Nanobody variants against a bacterial glutathione peroxidase

The starting design was a 120-residue nanobody (VHH), modelled with all three CDR loops against glutathione peroxidase from Pseudomonadota. All structures and outcomes here were computed, not measured, and real binding may differ.

Target: MSLSALPALPTMPHRNFNGRIKMTDSSSRPTLPDRLSVNPRSKFYDAAIFEHEVGIKLNGKERFDVEEYCISEGWVKVASAKALDRRGQPLLLTVKGTVEAFYR

Starting nanobody: QVQLVESGGGLVQAGGSLRLSCAASGFNVSDYIVAWYRQAPGKQRELVAAIFVDGSTDYADFVKGRFTISRGNAKNTVYLQMNSLSVEDTAVYYCATVAMSGGPGPTEYWGQGTQVTVSS

Backbone model:
Amino acid sequence: MSLSALPALPTMPHRNFNGRIKMTDSSSRPTLPDRLSVNPRSKFYDAAIFEHEVGIKLNGKERFDVEEYCISEGWVKVASAKALDRRGQPLLLTVKGTVEAFYR
Amino acid sequence: QVQLVESGGGLVQAGGSLRLSCAASGFNVSDYIVAWYRQAPGKQRELVAAIFVDGSTDYADFVKGRFTISRGNAKNTVYLQMNSLSVEDTAVYYCATVAMSGGPGPTEYWGQGTQVTVSS
């Protein structure tokens, strides 16, 4: 019954928010990829993208619990206590649907 | 504007109960993972409980079934019902949101906290 599996919940400097650094030049923003993960250990992580604010919609409704998406395959991965690993920690659930990614 | 406000703390005898509230404005609480944390004097902040977007919940091991996190969508509020309180539960309790990095609104919003003091 451990909550240690929740991604990056501590609020201090090692949190993996891109600092929400004020206003990068929008002309310098990388094209959002087909697949993207917030996990720095994933090959789908891209630190340059996370210097900006990214939004994700699933089936037209914005989601704020997405940890990875894939537009072409039509899914997002979200944290949930409905899927647990062998230690009882939350795993990511895959939710299928039409995915849109955008910069704010 | 986006805001989280904790309330419901206070002084309570060991074995007693309190219900904390985390009222949100500027966003819908049901769209985010919301968690309760606590920090006692001289200790690091620790996770207590979380409620996920899909309504599932999880708790730190020290909770031992004594606390229940819930969500009242009509009031845009997350609650922490705390039962069987002991002196070790004395702390400032905070609520916060968690979201994918760079999302709009409250990806890491914190309230000011509400003090819970358990007397023996």

Numbering runs sequentially along each chain, not by an antibody scheme. CDR1 sat against target Phe64 and formed a salt bridge with target Lys61. CDR2 lay along the target's Ala79 to Lys82 stretch, hydrogen bonding to Ser80 and Ala81, while CDR3 reached target Phe17, Phe50 and Phe64. Each mutant was made from the baseline, meaning the best design so far, and every replaced residue belongs to the nanobody.

1. With tyrosine in place of Phe52 and histidine in place of Gly105, the mutant ranked lower than the baseline. Phe52 in CDR2 had rested on target Leu6, Ala79, Ser80 and Ala81, while Gly105 in CDR3 had no steady partner. No reliable pose emerged, so the cause is a guess: the added hydroxyl may have crowded CDR2, or histidine may have restricted CDR3.

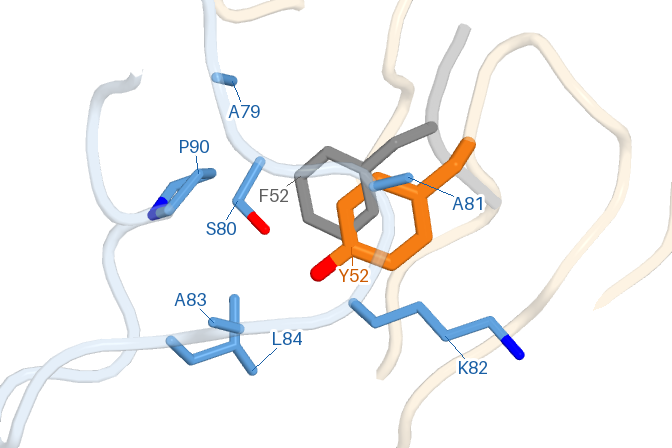
Tyrosine in place of Phe52 near target Ala79, Ser80 and Ala81, with the old side chain gray, the new one orange and target residues blue. These views use one predicted model apiece and draw its polar contacts as dashes; the text counts only contacts that most of the models share.

2. Aspartate in place of Ser56, with lysine in place of Ala99, was predicted to bind more weakly. Ser56 in CDR2 had hydrogen bonded to target Ser80 and the backbone of target Ala81; Ala99 in CDR3 only grazed target Phe64. The new contacts were uncertain, but aspartate cannot donate a hydrogen bond as serine's hydroxyl does, which may have mattered.

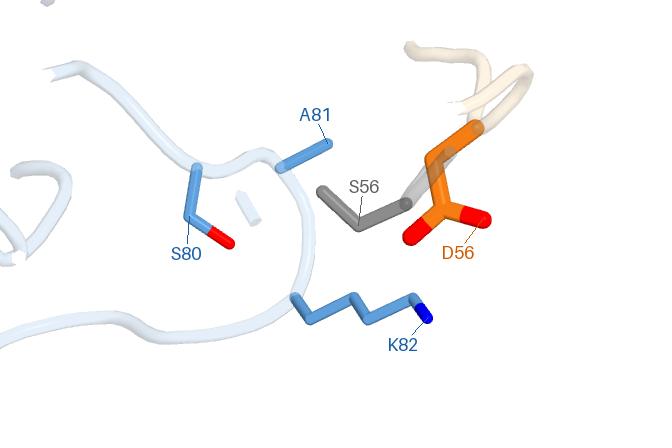
Aspartate in place of Ser56, beside target Ser80, Ala81 and Lys82.

3. Glycine in place of Val53 and asparagine in place of Asp58 ranked far lower. These CDR2 residues had leaned on target Asp65 and Leu3, respectively, and the mutant could not be placed with confidence. Glycine removes the side chain and loosens the backbone, so lost packing is plausible, though the two effects were not separated.

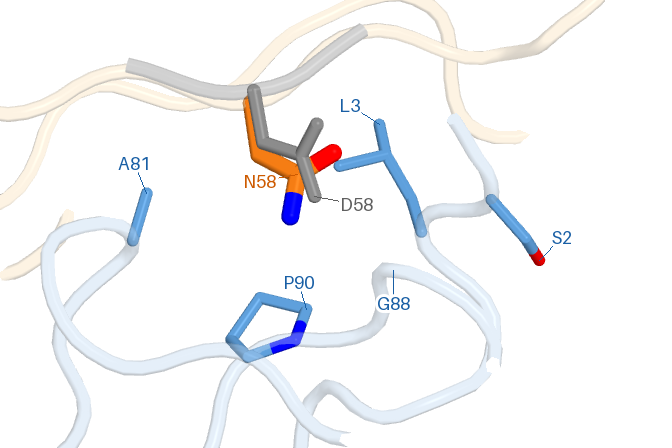
Asparagine in place of Asp58, with target Leu3, Ala81, Gly88 and Pro90.

4. Histidine in place of Tyr32, together with isoleucine in place of Gly103, was computed to be unfavorable. Tyr32 in CDR1 had lain against target Phe64, whereas Gly103 in CDR3 made no lasting contact. The binding mode became unclear. A smaller, more polar ring might cover that phenylalanine less well, and isoleucine might hinder a bend in the loop.

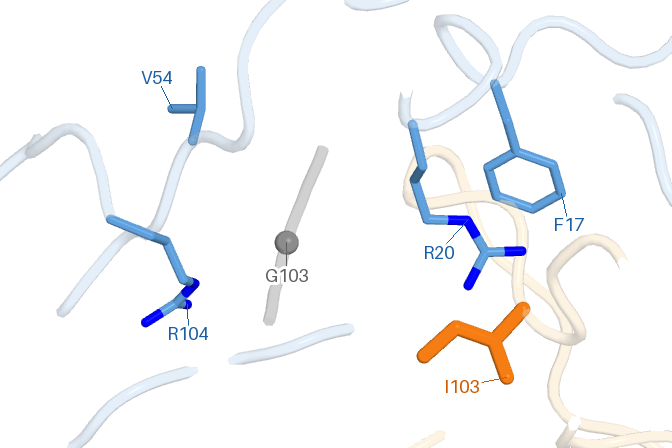
Isoleucine in place of Gly103, with target Phe17, Arg20, Val54 and Arg104.

5. Serine in place of Gly103 and leucine in place of Glu108 were expected to reduce affinity. Of these CDR3 positions, only Glu108 had a steady partner, target Phe17. Leucine might seem a natural neighbor for an aromatic ring, but the mutant had no dependable pose, and the old contacts do not explain the loss.

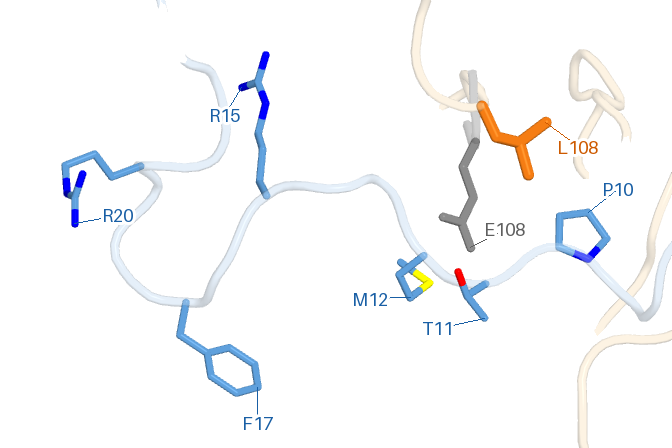
Leucine in place of Glu108, near target Met12, Arg15 and Phe17.

6. The mutant with valine in place of Ala50 and asparagine in place of Val53 was predicted to bind far worse. In CDR2, Ala50 had brushed target Leu3 and Leu6, and Val53 had met target Asp65. No clear arrangement replaced these contacts. A second large drop involving Val53 suggested that its compact nonpolar side chain mattered, although extra bulk at position 50 could also have hurt.

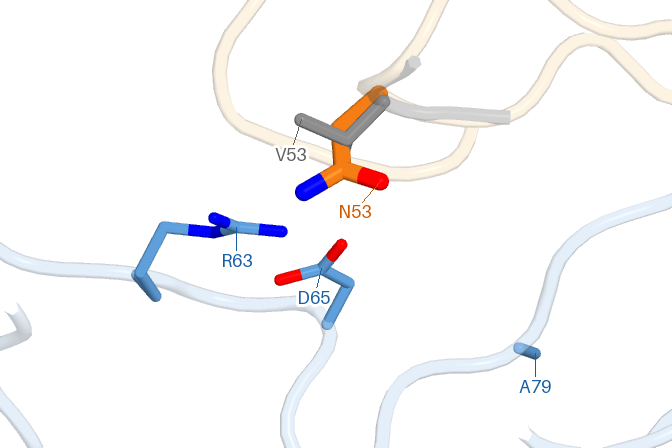
Asparagine in place of Val53, with target Arg63, Asp65 and Ala79.

7. Glutamate in place of Asp31, paired with phenylalanine in place of Pro104, ranked lower. Asp31 in CDR1 had formed the salt bridge to target Lys61 and touched target Phe64; Pro104 in CDR3 only skimmed target Glu53. The pose was unresolved. Glutamate keeps the charge but carries it farther out, perhaps spoiling the bridge, and removing proline could have reshaped CDR3.

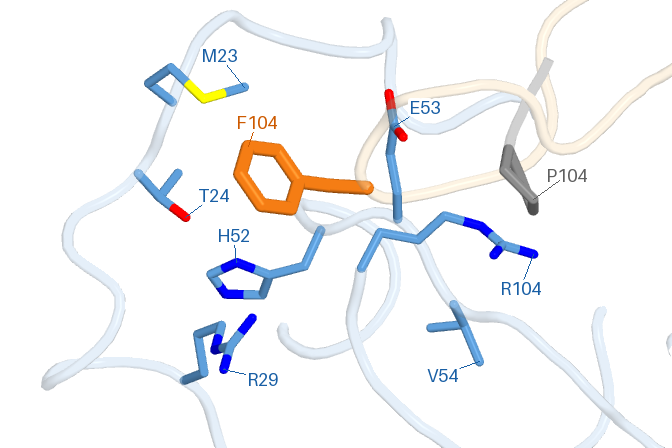
Phenylalanine in place of Pro104, with target His52, Glu53 and Val54.

8. With asparagine in place of Asp58 and glutamine in place of Glu108, predicted binding was weaker. The two acids had contacted target Leu3 and Phe17, respectively, and each replacement removed a charge while keeping roughly the same shape. Neither acid had formed a salt bridge, and the amides could not be located reliably, leaving no clear explanation.

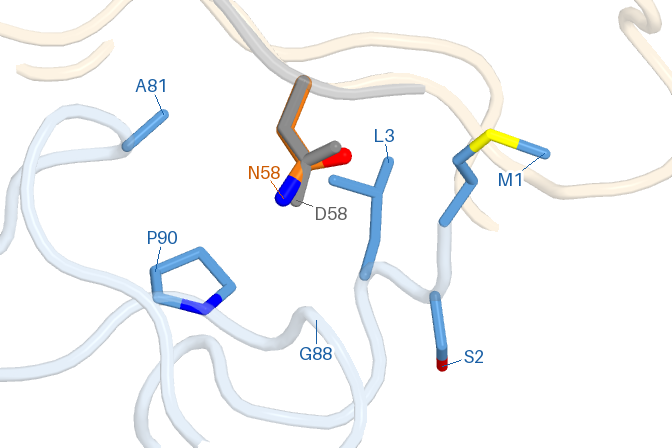
Asparagine in place of Asp58, shown with target Ser2, Leu3, Gly88 and Pro90.

9. Valine in place of Asp31 and methionine in place of Ala99 were computed to be strongly unfavorable. Valine cannot reproduce the salt bridge to target Lys61, and methionine adds bulk where alanine had just reached target Phe64. Either could have disturbed this patch, but there was no trustworthy pose to show how.

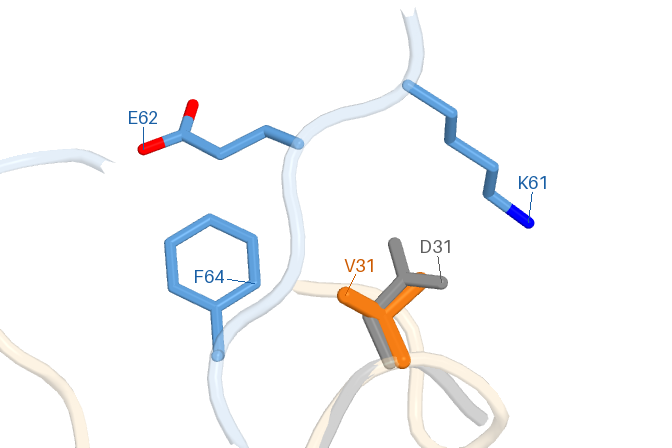
Valine in place of Asp31, with target Lys61, Glu62 and Phe64.

10. Asparagine in place of both Asp58 and Ser101 ranked far higher, and this mutant became the baseline. Position 58 traded its contact with target Leu3 for light touches on target Ala5, Ala81, Gly88 and Pro90. Position 101 in CDR3 left target Phe50 and brushed target Val38, Val54 and Phe64. Such faint contacts hardly explain so large a gain. Asn58 had also appeared in two lower-ranked mutants, so its companion replacement seemed to matter, but neither asparagine was tested alone.

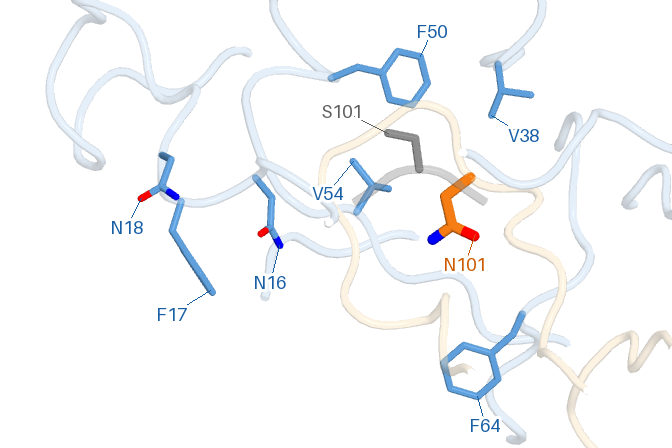
Asparagine in place of Ser101, near target Val38, Phe50, Val54 and Phe64.

11. Phenylalanine in place of both Val98 and Pro104 was predicted to bind far worse than the new baseline. In that design's CDR3, Val98 rested on target Leu9, and Pro104 lightly touched target Phe50 and Glu53. The mutant had no convincing placement; two large rings together may have been more than the loop could accommodate.

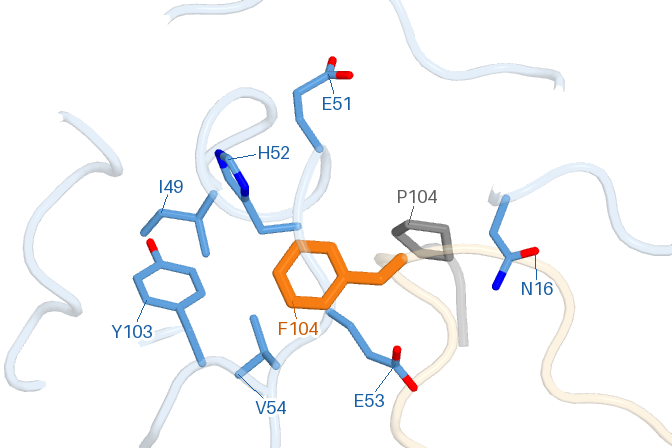
Phenylalanine in place of Pro104, with target Glu51, His52, Glu53 and Val54.

12. Proline in place of Met100, with phenylalanine in place of Pro104, ranked far lower. The baseline's Met100 lay against target Asp65 and Glu67, while Pro104 made only glancing contacts. Where the new residues sat was uncertain. Proline at position 100 removes a backbone NH and restricts the chain, which might have forced CDR3 into an unsuitable shape.

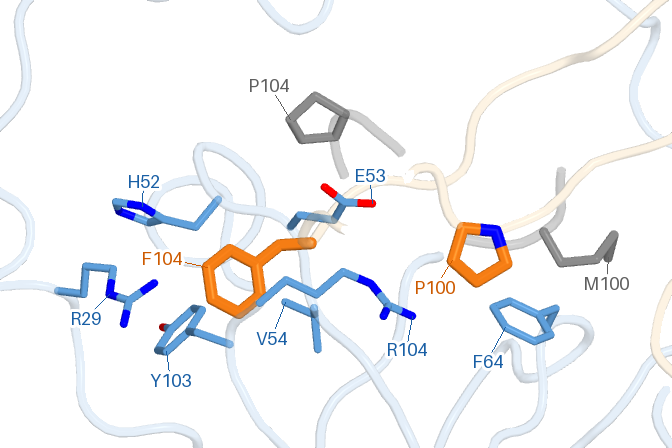
Proline in place of Met100 and phenylalanine in place of Pro104, with target Glu53, Val54 and Phe64.

13. Lysine in place of Ser56 and serine in place of Thr107 were expected to reduce affinity sharply. Ser56 had kept its hydrogen bonds to target Ser80 and Ala81, whereas Thr107 in CDR3 had no consistent contact. Although the new geometry was unclear, mutants with either charge at position 56 had now lost ground, suggesting that a small hydroxyl suited the site.

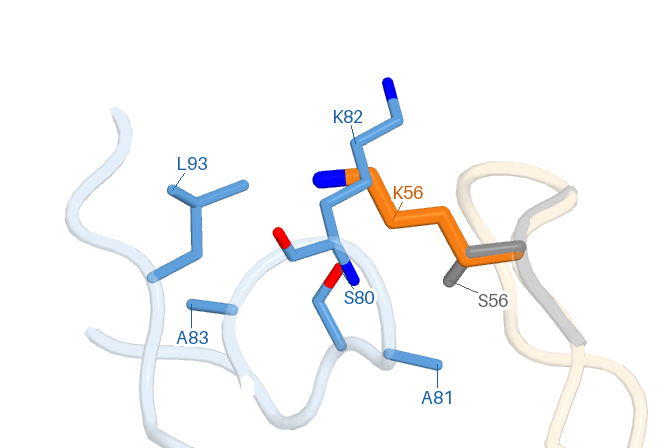
Lysine in place of Ser56, with target Ser80, Ala81 and Lys82.

14. For leucine in place of Val53 and glutamate in place of Asp54, the prediction was much weaker binding. Val53 had sat against target Asp65, while Asp54 hydrogen bonded to target Ser80 and lay beside target Lys82. Both replacements keep the chemistry and add one carbon, yet no settled pose resulted. This CDR2 turn may have had little room for longer side chains.

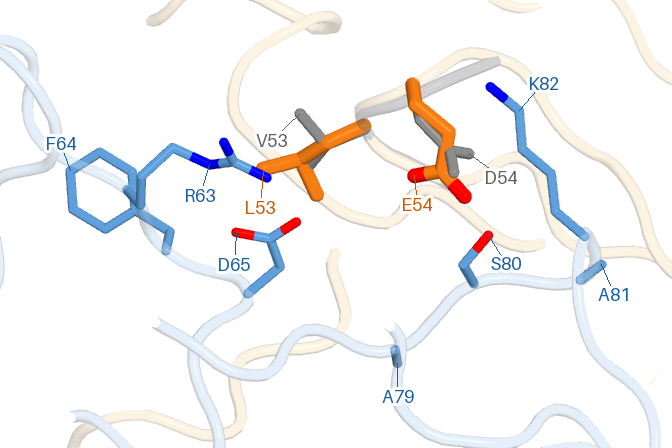
Leucine in place of Val53 and glutamate in place of Asp54, with target Asp65, Ser80 and Lys82.

15. Glycine in place of Val53 and serine in place of Asp54 ranked far lower. Shrinking the pair probably gave up packing against target Asp65, and it removed the negative charge next to target Lys82, though the new contacts could not be established. Taken with the previous mutant, this suggested that the turn needed a close fit in size.

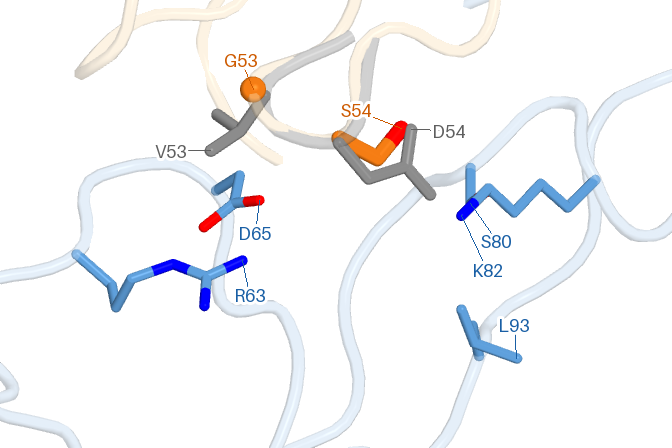
Glycine in place of Val53 and serine in place of Asp54, with target Asp65, Ser80 and Lys82.

16. The mutant with valine in place of Met100 and phenylalanine in place of Pro104 was predicted to bind more tightly and became the baseline. The pose shifted. Where proline had only skimmed target Phe50 and Glu53, Phe104 nestled among target Leu36, Val38, Phe50, Val54, Ile56, Val66, Glu67 and Tyr69, a largely hydrophobic pocket well suited to an aromatic ring. Val100 kept the contact with target Glu67 but lost target Asp65. Elsewhere, the nanobody's Asn101 settled against target Val38, and its Gly105 gained a backbone-to-backbone hydrogen bond with target Val54. Burying the ring plausibly helped, but Phe104 had also appeared in three lower-ranked mutants. Mutant 12 differed from this one only by proline at position 100, so valine may have allowed a loop shape that proline prevented.

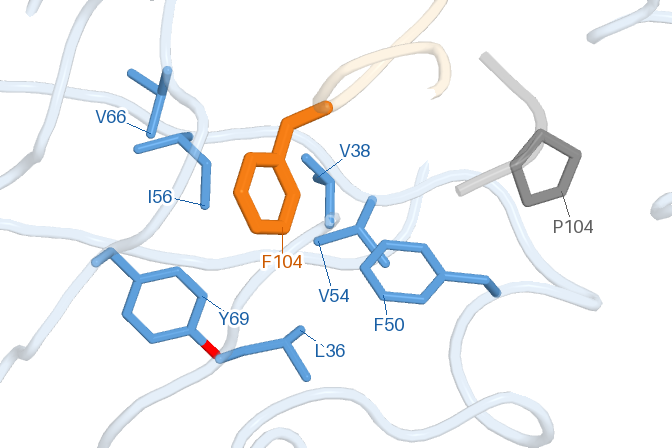
Phenylalanine in place of Pro104, with target Leu36, Val38, Phe50, Val54, Ile56, Val66 and Tyr69.

17. Methionine in place of Tyr32, with threonine in place of Asp54, was computed to be highly unfavorable. Tyr32 had still rested on target Phe64, and Asp54 had still engaged target Ser80 and Lys82. The mutant's position was poorly defined. Losing an aromatic ring in CDR1 and a carboxylate in CDR2 may have disturbed two patches at once.

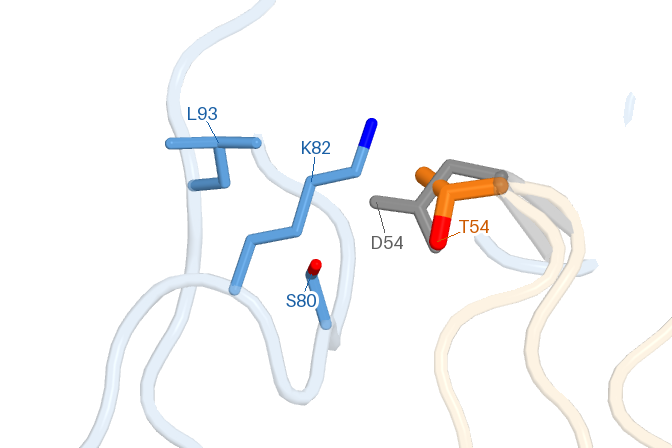
Threonine in place of Asp54, with target Ser80, Lys82 and Leu93.

The best design overall was mutant 16, which carried Asn58, Val100, Asn101 and Phe104. It ranked far higher than the start, and its interface was predicted with moderate confidence.

Final nanobody: QVQLVESGGGLVQAGGSLRLSCAASGFNVSDYIVAWYRQAPGKQRELVAAIFVDGSTNYADFVKGRFTISRGNAKNTVYLQMNSLSVEDTAVYYCATVAVNGGFGPTEYWGQGTQVTVSS

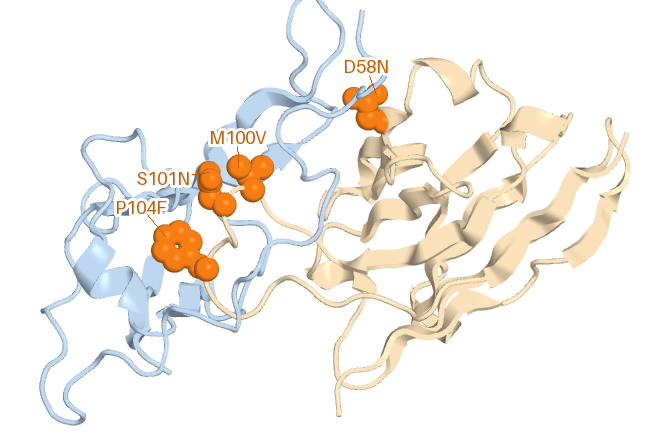
The whole final complex, with the target pale blue, the nanobody pale orange and the side chains that differ from the start as orange spheres.

Because replacements always came in pairs, preferences at single positions remain inferences. In CDR1, the predictions favor a short acid at position 31 for target Lys61 and an aromatic tyrosine at 32 for target Phe64. In CDR2, they favor phenylalanine at 52 along target Ala79 to Ala81, compact valine at 53 against target Asp65, and aspartate at 54 and serine at 56 to hydrogen bond with target Ser80. Neutral asparagine fits at 58, where it ended up hydrogen bonded to the backbone of target Gly88.

In CDR3, the predictions favor a combination: phenylalanine at 104 in the target's hydrophobic pocket, valine at 100, asparagine at 101 against target Val38 and Pro40, and glycine at 105 pairing with the backbone of target Val54. They argue against resizing positions 53 and 54, placing a charge at 56, adding bulk at 98 or 99, or putting proline at 100.